Designing a minibinder against a Flavobacteriaceae NUDIX domain-containing protein

The surface this binder covers is built mainly from beta strands, bordered by helices and the two ends of the target chain. The target, a NUDIX domain-containing protein from Flavobacteriaceae, offers a nonpolar patch of methionine, isoleucine and tyrosine here, along with charged side chains and a strand whose backbone is available for pairing.

Target sequence: MQTKKYIRKSKLLAIKDSDILVLEKNKNSKRYVLAGGFLKKGESPEQALVREVQEETGVNLIAGDVKYYSSSMIIGKKKEEIRYYYLLLNNNLEFSNMEPQNFKSVKWVKWTKAMKYLNKHDKNTVERFYNHKI

Starting minibinder, 71 residues: MITLKELPKLELKTPSEEAVEVAFEVVRELKKEGYTPLSLYTIPEGIIILAKNKNGEYEMVFVNLSVLEEQ

The two are predicted to dock like this:
């Protein structure tokens, strides 16, 4: 049972020129997600980001590697959600698939191709970054 | 007054839980008025909510929270 009135997720927007880092879900239909996930009780958004990225990809981010970009606020019929987005620029990190039971792959994909398989909120955030930088 | 072009130049920080709660209150009201909320940004003075109005035009709503950053 959550102690907050809304769902909280932290997401990594890792940028390498026109490519973004995506994780392909282990599903019948092709789906991409950004690395990250739910905050645990007592975690800051940054702590959750670091934990999830390590668990999913084996990369150990430090606080100075990322900067806060923006948040999406989602109002649904049954629940509200905030997604905190953090930018990782100019990196030489090697991301691995550390959760093969959940993901088919961890890979860099050109943002325009990746958007076809991202959910609406992640897609909008990626598009704003590349097209409007807002 | 902050413009859309100035947003990328600002020092942005993760919003506090209090700022997020205020932001949800504002977002719920904006949706009732036909706006489409898009993004939340945090600046030292408070929060900025980016939204589209009924005509599809971007608008920014600033909420001053500096009194909560108390000294």
């Amino acid at each position: 049972m959550q102690t907050k009135k809304y769902i909280r997720k932290s997401k990594l927007l890792a940028i390498k020129d026109s490519d973004i880092l995506v994780l392909e879900k282990n599903k019948n239909s092709k789906r991409y997600v950004l690395a990250g996930g739910f905050l645990k009780k007592g975690e800051s958004p940054e702590q959750a980001l670091v934990r999830e990225v390590q668990e999913e990809t084996g990369v150990n981010l430090i606080a100075g590697d990322v900067k806060y970009y923006s948040s999406s606020m989602i109002i649904g019929k049954k629940k509200e959600e905030i997604r905190y987005y953090y930018l990782l620029l100019n990196n030489n990190l090697e991301f691995s698939n550390m959760e093969p039971q959940n993901f088919k792959s961890v890979k860099w994909v050109k943002w325009t191709k990746a958007m076809k398989y991202l959910n609406k909120h992640d897609k909008n955030t990626v598009e704003r970054f590349y097209n409007h930088k807002i | 007054m902050i413009t859309l072009k100035e947003l990328p130049k600002l020092e942005l920080k993760t919003p506090s839980e209090e700022a997020v709660e205020v932001a949800f209150e504002v977002v719920r009201e904006l949706k009732k008025e036909g706006y489409t909320p898009l993004s939340l940004y945090t600046i030292p003075e408070g929060i900025i909510i980016l939204a589209k109005n009924k005509n599809g035009e971007y608008e920014m709503v600033f909420v001053n929270l500096s009194v909560l950053e108390e000294q």

All structures here are models, and the effect of each edit on binding is likewise computed rather than measured.

At the start, the binder's second helix lays Val20, Ala23, Phe24 and Val27 across target Tyr6, Met73, Ile75 and Ile82, with salt bridges from binder Glu17 and Arg28 on either side. In the preceding loop, Thr14 hydrogen-bonds to target Glu46 and Tyr86. The binder's first strand pairs with the backbone of target Ser71 through Leu40, and its first helix rests against the target's C-terminal end. Each design is made from, and compared with, the best one so far, called the incumbent. Edits always refer to binder residues.

1. Thr14→Asn reduces predicted binding. In this loop, threonine both hydrogen-bonds to target Glu46 and Tyr86 and fits against target Pro45 and Tyr84. Asparagine keeps the hydrogen bonds but trades that fit for contact with target Tyr86. The likely inference is that this spot rewards threonine's compact, branched shape as well as its polarity.

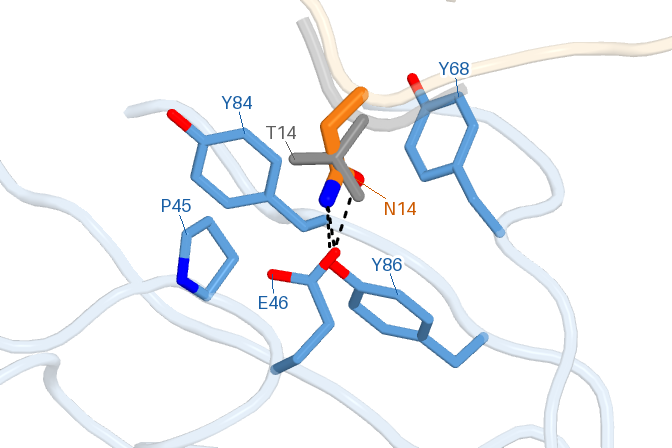
Thr14→Asn, with the old side chain in gray, the new one in orange, and target Pro45, Glu46, Tyr68, Tyr84 and Tyr86 in blue. These views use one predicted model apiece and draw its polar contacts as dashes; the discussion ignores those that don't recur across predictions.

2. Val20→Lys + Val27→Leu is predicted to be deleterious. Both sit on the contact face of the second helix. Lys20 still reaches target Ile82, but leaves target Tyr6 and brings a positive charge close to target Arg8. Leu27 keeps target Met73 and loses target Ile75. Charge repulsion and poorer nonpolar fit are both plausible costs, and this design cannot separate them.

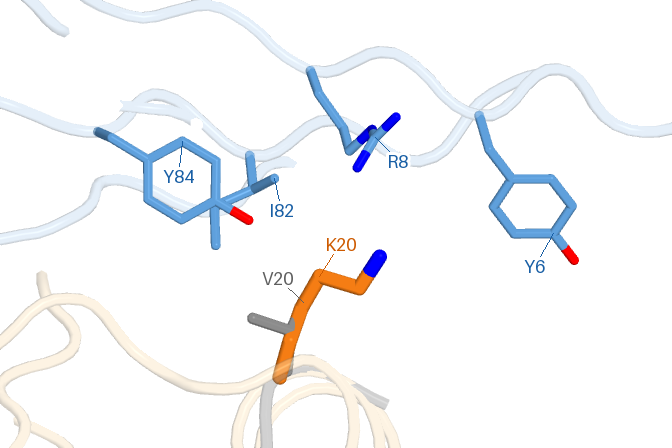
Val20→Lys beside target Tyr6, Arg8, Ile82 and Tyr84.

3. With Phe24→His, predicted binding is reduced. From the middle of the second helix, phenylalanine spans target Tyr6, Met73 and Ile75 and the stretch from Glu80 to Ile82. Histidine loses that stretch. Its smaller, more polar ring is probably a poor match for a largely nonpolar site.

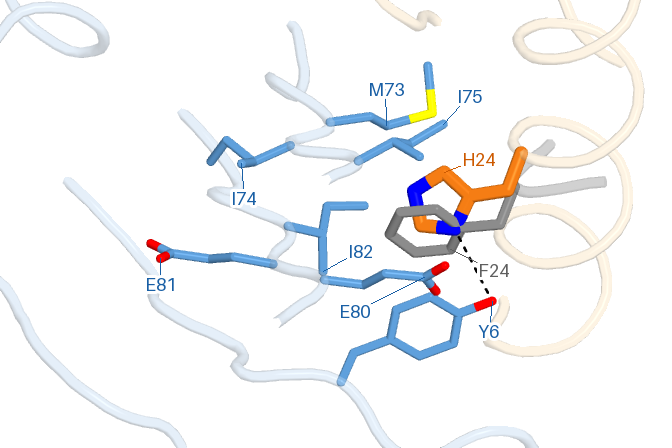
Phe24→His among target Tyr6, Met73, Ile75 and Glu80 to Ile82.

4. Phe24→Leu leaves predicted binding essentially unchanged. Leucine contacts only target Tyr6 and Met73, and neighboring binder Ala23 loses its contact with that methionine. Since leucine reaches less of the target than histidine yet fares better, the extent of contact cannot be the whole explanation, and being nonpolar may help. The starting design remains the incumbent.

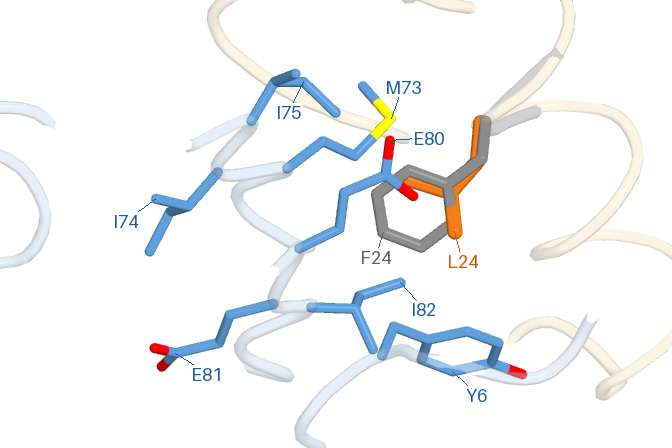
Phe24→Leu, shown with target Tyr6, Met73, Ile75 and Ile82.

5. Leu12→Tyr is predicted to be neutral. This loop leucine only grazes target Tyr68 and Tyr69, whereas the new ring settles against Tyr68. Elsewhere, binder Lys31 gains a hydrogen bond to the backbone of target Ile75, and binder Tyr58 meets target Ile134. The added contacts bring no clear benefit, and the edit is not kept.

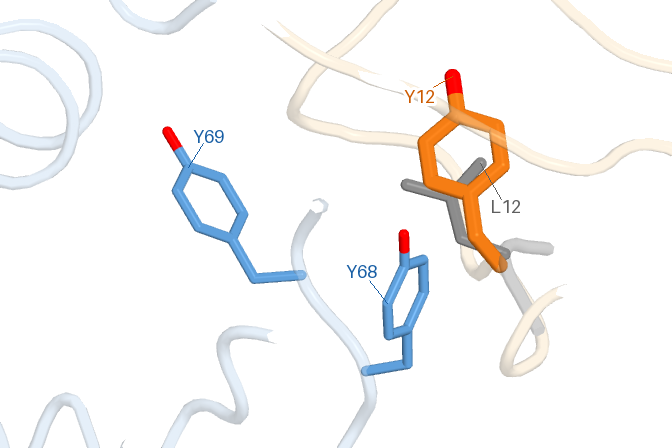
Leu12→Tyr next to target Tyr68 and Tyr69.

6. Leu38→Phe improves predicted binding. In the first strand, leucine makes only glancing contact with target Ser71, Ser72 and Arg128. Phenylalanine lies against target Met73, and the backbones of the two residues now hydrogen-bond, extending the pairing between the chains. Binder Tyr58 also gains contact with target His132. A side chain cannot supply a backbone bond itself, so the ring presumably helps seat the strand where that bond can form. This design becomes the incumbent, and Phe38 is carried forward.

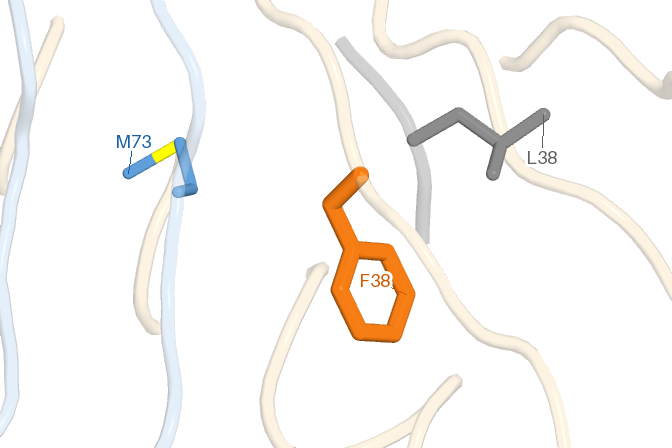
Leu38→Phe with target Met73.

7. Phe24→Met is predicted to be strongly deleterious. Methionine still touches target Tyr6, Met73, Ile75 and Ile82, but not Glu80 or Glu81, and binder Tyr41 loses a hydrogen bond to the backbone of target Ile134. A flexible chain may fill this site less firmly than a ring. Still, leucine is tolerated in the starting design with less contact, so the contacts do not explain the size of this drop.

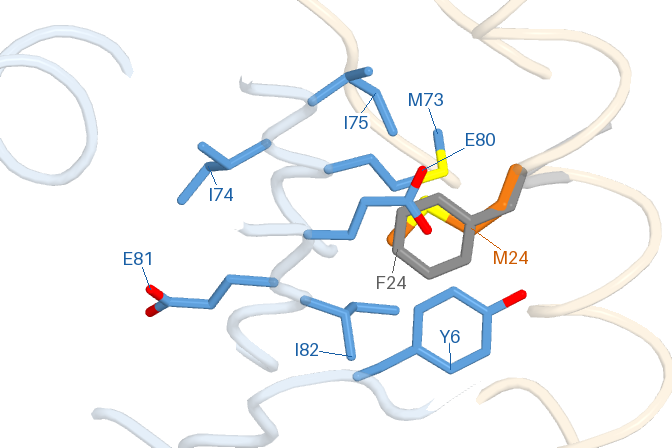
Phe24→Met among target Tyr6, Met73, Ile75 and Glu80 to Ile82.

8. After Leu12→Met + Val20→Leu, predicted binding is greatly reduced. Met12 stays as marginal to the interface as the leucine it replaces. Leu20 keeps target Ile82 but exchanges target Tyr6 for Tyr84. Meanwhile binder Phe24 loses target Glu81 and Ile82, and the binder's Phe38 ring comes off target Met73. Extra bulk at position 20 may be disturbing the fit nearby, although neither edit is tested alone.

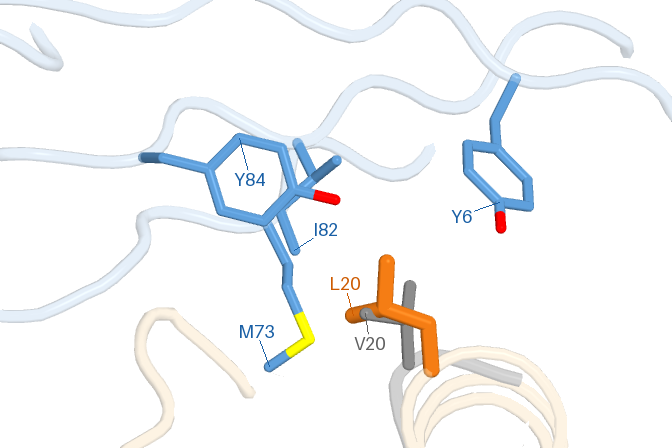
Val20→Leu with target Tyr6, Met73, Ile82 and Tyr84.

9. Thr14→Lys + Val20→Tyr sharply reduces predicted binding. Lys14 forms a salt bridge with target Glu46 but gives up the hydrogen bond to target Tyr86. Tyr20 leaves target Tyr6, reaches target Met73 and Tyr84, and hydrogen-bonds to target Ser71. The whole binder shifts, and its Phe24 loses target Ile75 and Glu81. These larger side chains seem to win their new contacts at the expense of the overall fit.

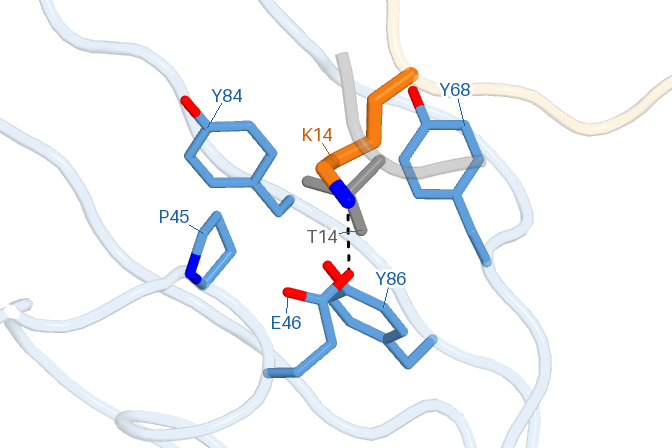
Thr14→Lys near target Pro45, Glu46, Tyr68, Tyr84 and Tyr86.

10. Ala23→Asp is predicted to be highly deleterious. The alanine, on the second helix, sits against target Met73. Aspartate finds no stable partner, and the binder adopts a different pose. Burying a carboxylate against methionine would mean stripping away its water with no countercharge in return, which probably makes the original arrangement too costly.

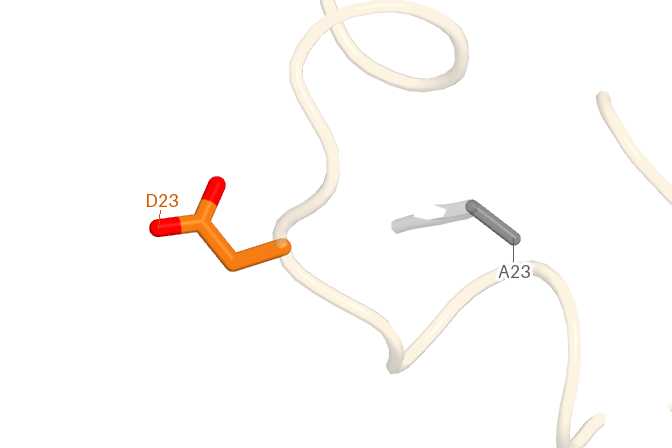
Ala23→Asp, with the old binder laid onto the new pose and no target residue close enough to be drawn.

11. For Phe24→His + Tyr58→Arg, predicted binding is reduced by a wide margin. His24 again loses target Glu80 to Ile82. In the third strand, Arg58 gives up tyrosine's contact with target His132 and sits near the like charge of target Lys133. Binder Phe38 also loses both its backbone bond and its side-chain contact with target Met73. Histidine alone is unfavorable in design 3, and repulsion may add to that cost.

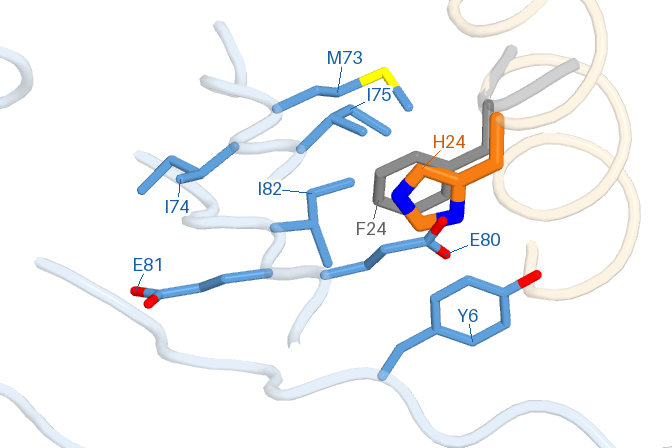
Phe24→His, shown with target Tyr6, Met73, Ile75 and Glu80 to Ile82.

12. Glu17→Asp + Tyr41→Leu is predicted to be deleterious. Early in the second helix, Asp17 keeps the salt bridge to target Arg8 and adds one to target Lys4. In the first strand, Leu41 still touches target Ser70 but lacks tyrosine's hydrogen bonds to target Arg128 and the Ile134 backbone. Binder Phe38 also moves from target Met73 to Arg128. The losses along the strand look the likelier cause, though the edits are not separated.

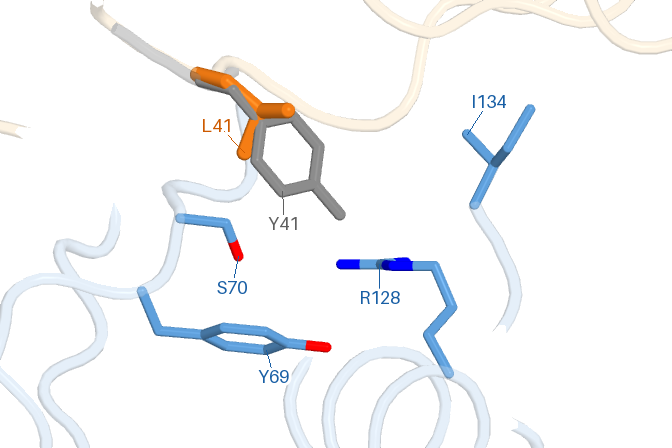
Tyr41→Leu with target Tyr69, Ser70, Arg128 and Ile134.

13. Phe24→Tyr reduces predicted binding. Tyrosine gains hydrogen bonds to the backbone of target Ile74 and Glu81, but its ring no longer rests on target Glu81 or Ile82, and binder Phe38 loses side-chain contact with target Met73. Interface hydrogen bonds largely replace ones made with water, so they may not repay the disturbed packing.

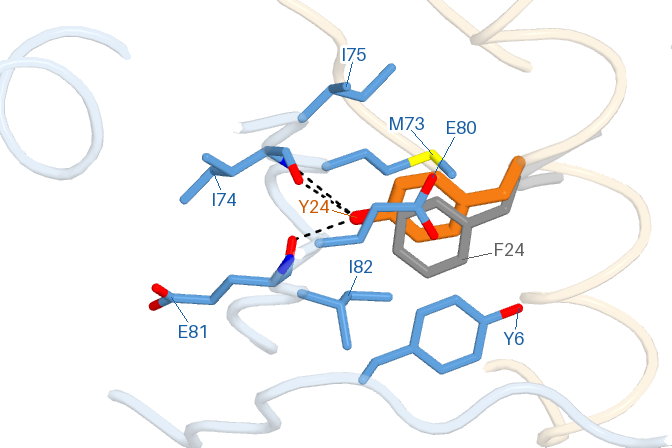
Phe24→Tyr among target Tyr6, Met73 to Ile75 and Glu80 to Ile82.

14. With Ala23→Val + Phe38→Tyr, predicted binding is reduced. Both original residues touch target Met73. Val23 only brushes it, Tyr38 retains just the backbone bond, and binder Phe24 loses contact with it too. Each edit adds only a little bulk, which suggests that the fit around this methionine has little room to spare, though either could be responsible.

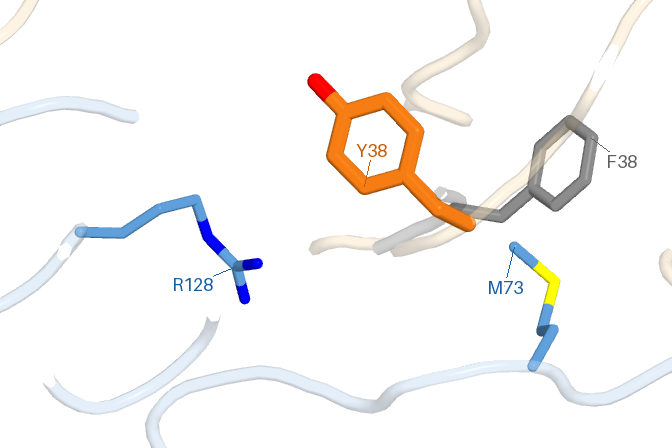
Phe38→Tyr with target Met73 and Arg128.

15. Glu21→Met + Tyr41→Ser is predicted to be neutral. Position 21, on the second helix, only skims target Tyr6 with either side chain. Ser41 gives up tyrosine's hydrogen bonds and most of its contact with target Ser70. That cautions against blaming design 12 on those hydrogen bonds alone. One difference is that binder Phe38 keeps its hold on target Met73 here. Neither edit is retained.

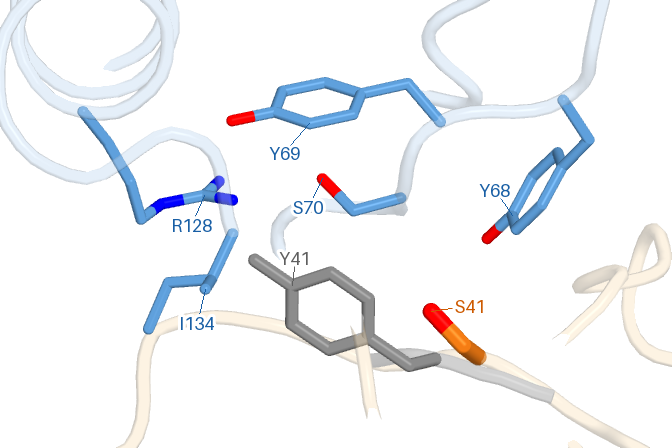
Tyr41→Ser near target Tyr68, Tyr69, Ser70, Arg128 and Ile134.

16. Glu17→Ser + Leu50→Arg reduces predicted binding. Ser17 cannot maintain the salt bridge to target Arg8. In the second strand, Arg50 replaces leucine's nonpolar contact with target Ile134 by a hydrogen bond to its backbone. Binder Tyr41 loses its own bond to that backbone, and binder Ser39 and Tyr41 both lose theirs to target Arg128. The cost could arise at either site.

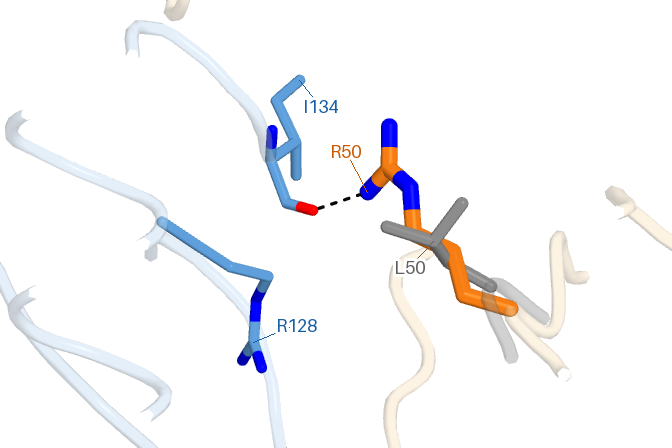
Leu50→Arg with target Arg128 and Ile134.

17. Lys13→Arg + Glu70→Ser is predicted to be beneficial. Loop position 13 makes only slight contact with target Tyr68 before and after, and position 70, in the binder's tail, has no lasting target contact in either form. The contacts do not explain the gain, and neither edit can be credited alone. Both are kept in the new incumbent.

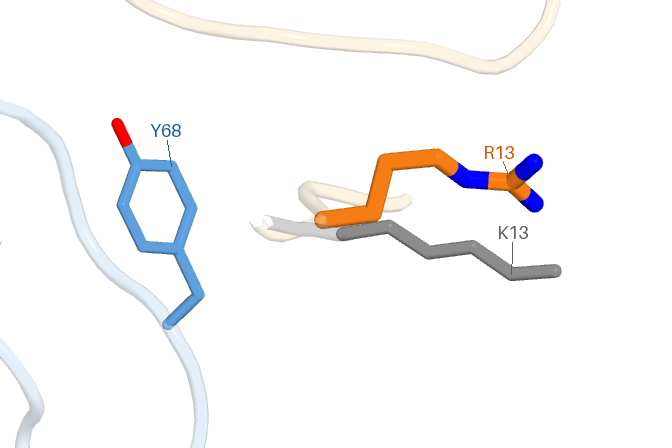
Lys13→Arg beside target Tyr68.

The best design overall is design 17, which carries Lys13→Arg + Leu38→Phe + Glu70→Ser. Its predicted binding is greatly improved over the start, and its interface is modelled with confidence.

Final sequence: MITLKELPKLELRTPSEEAVEVAFEVVRELKKEGYTPFSLYTIPEGIIILAKNKNGEYEMVFVNLSVLESQ

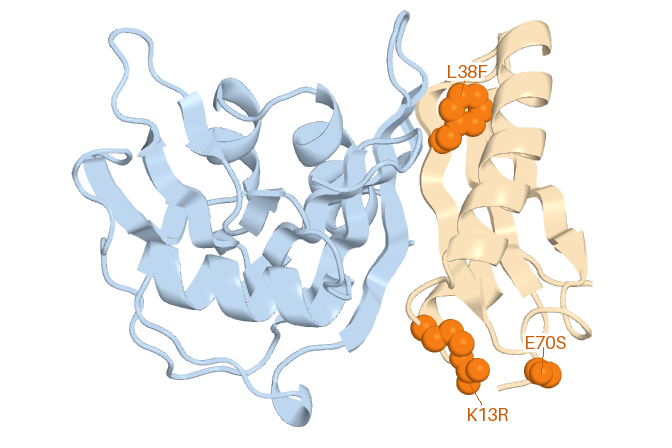
The whole final complex, with the target in pale blue, the binder in pale orange, and the side chains that differ from the start as orange spheres.

For this target, the predictions favor a closely fitted nonpolar helix face beside a paired strand, with both converging on target Met73. On the binder's helix, that means a small alanine at 23, compact valines at 20 and 27, and phenylalanine at 24, where leucine is tolerated in the starting design but histidine, methionine and tyrosine all do worse. On the binder's strand, phenylalanine is preferred to leucine at 38, and Phe38 and Leu40 pair with the backbone of target Met73 and Ser71.

Around that core, the favored designs keep binder Thr14 for its combination of shape and hydrogen bonding, an acidic residue at 17 facing target Arg8, and binder Leu50 and Tyr58 against the target's C-terminal end. The evidence for binder positions 17, 20, 27, 50 and 58 comes only from paired edits, so it is less certain. Binder positions 12, 21 and 41 appear more permissive, while binder Arg13 and Ser70 are favored together for no evident structural reason. The predictions argue against charge or extra bulk at binder positions 20 and 23, positive charge near target Arg8 or Lys133, and new polar contacts that come at the cost of packing around target Met73 and Ile82.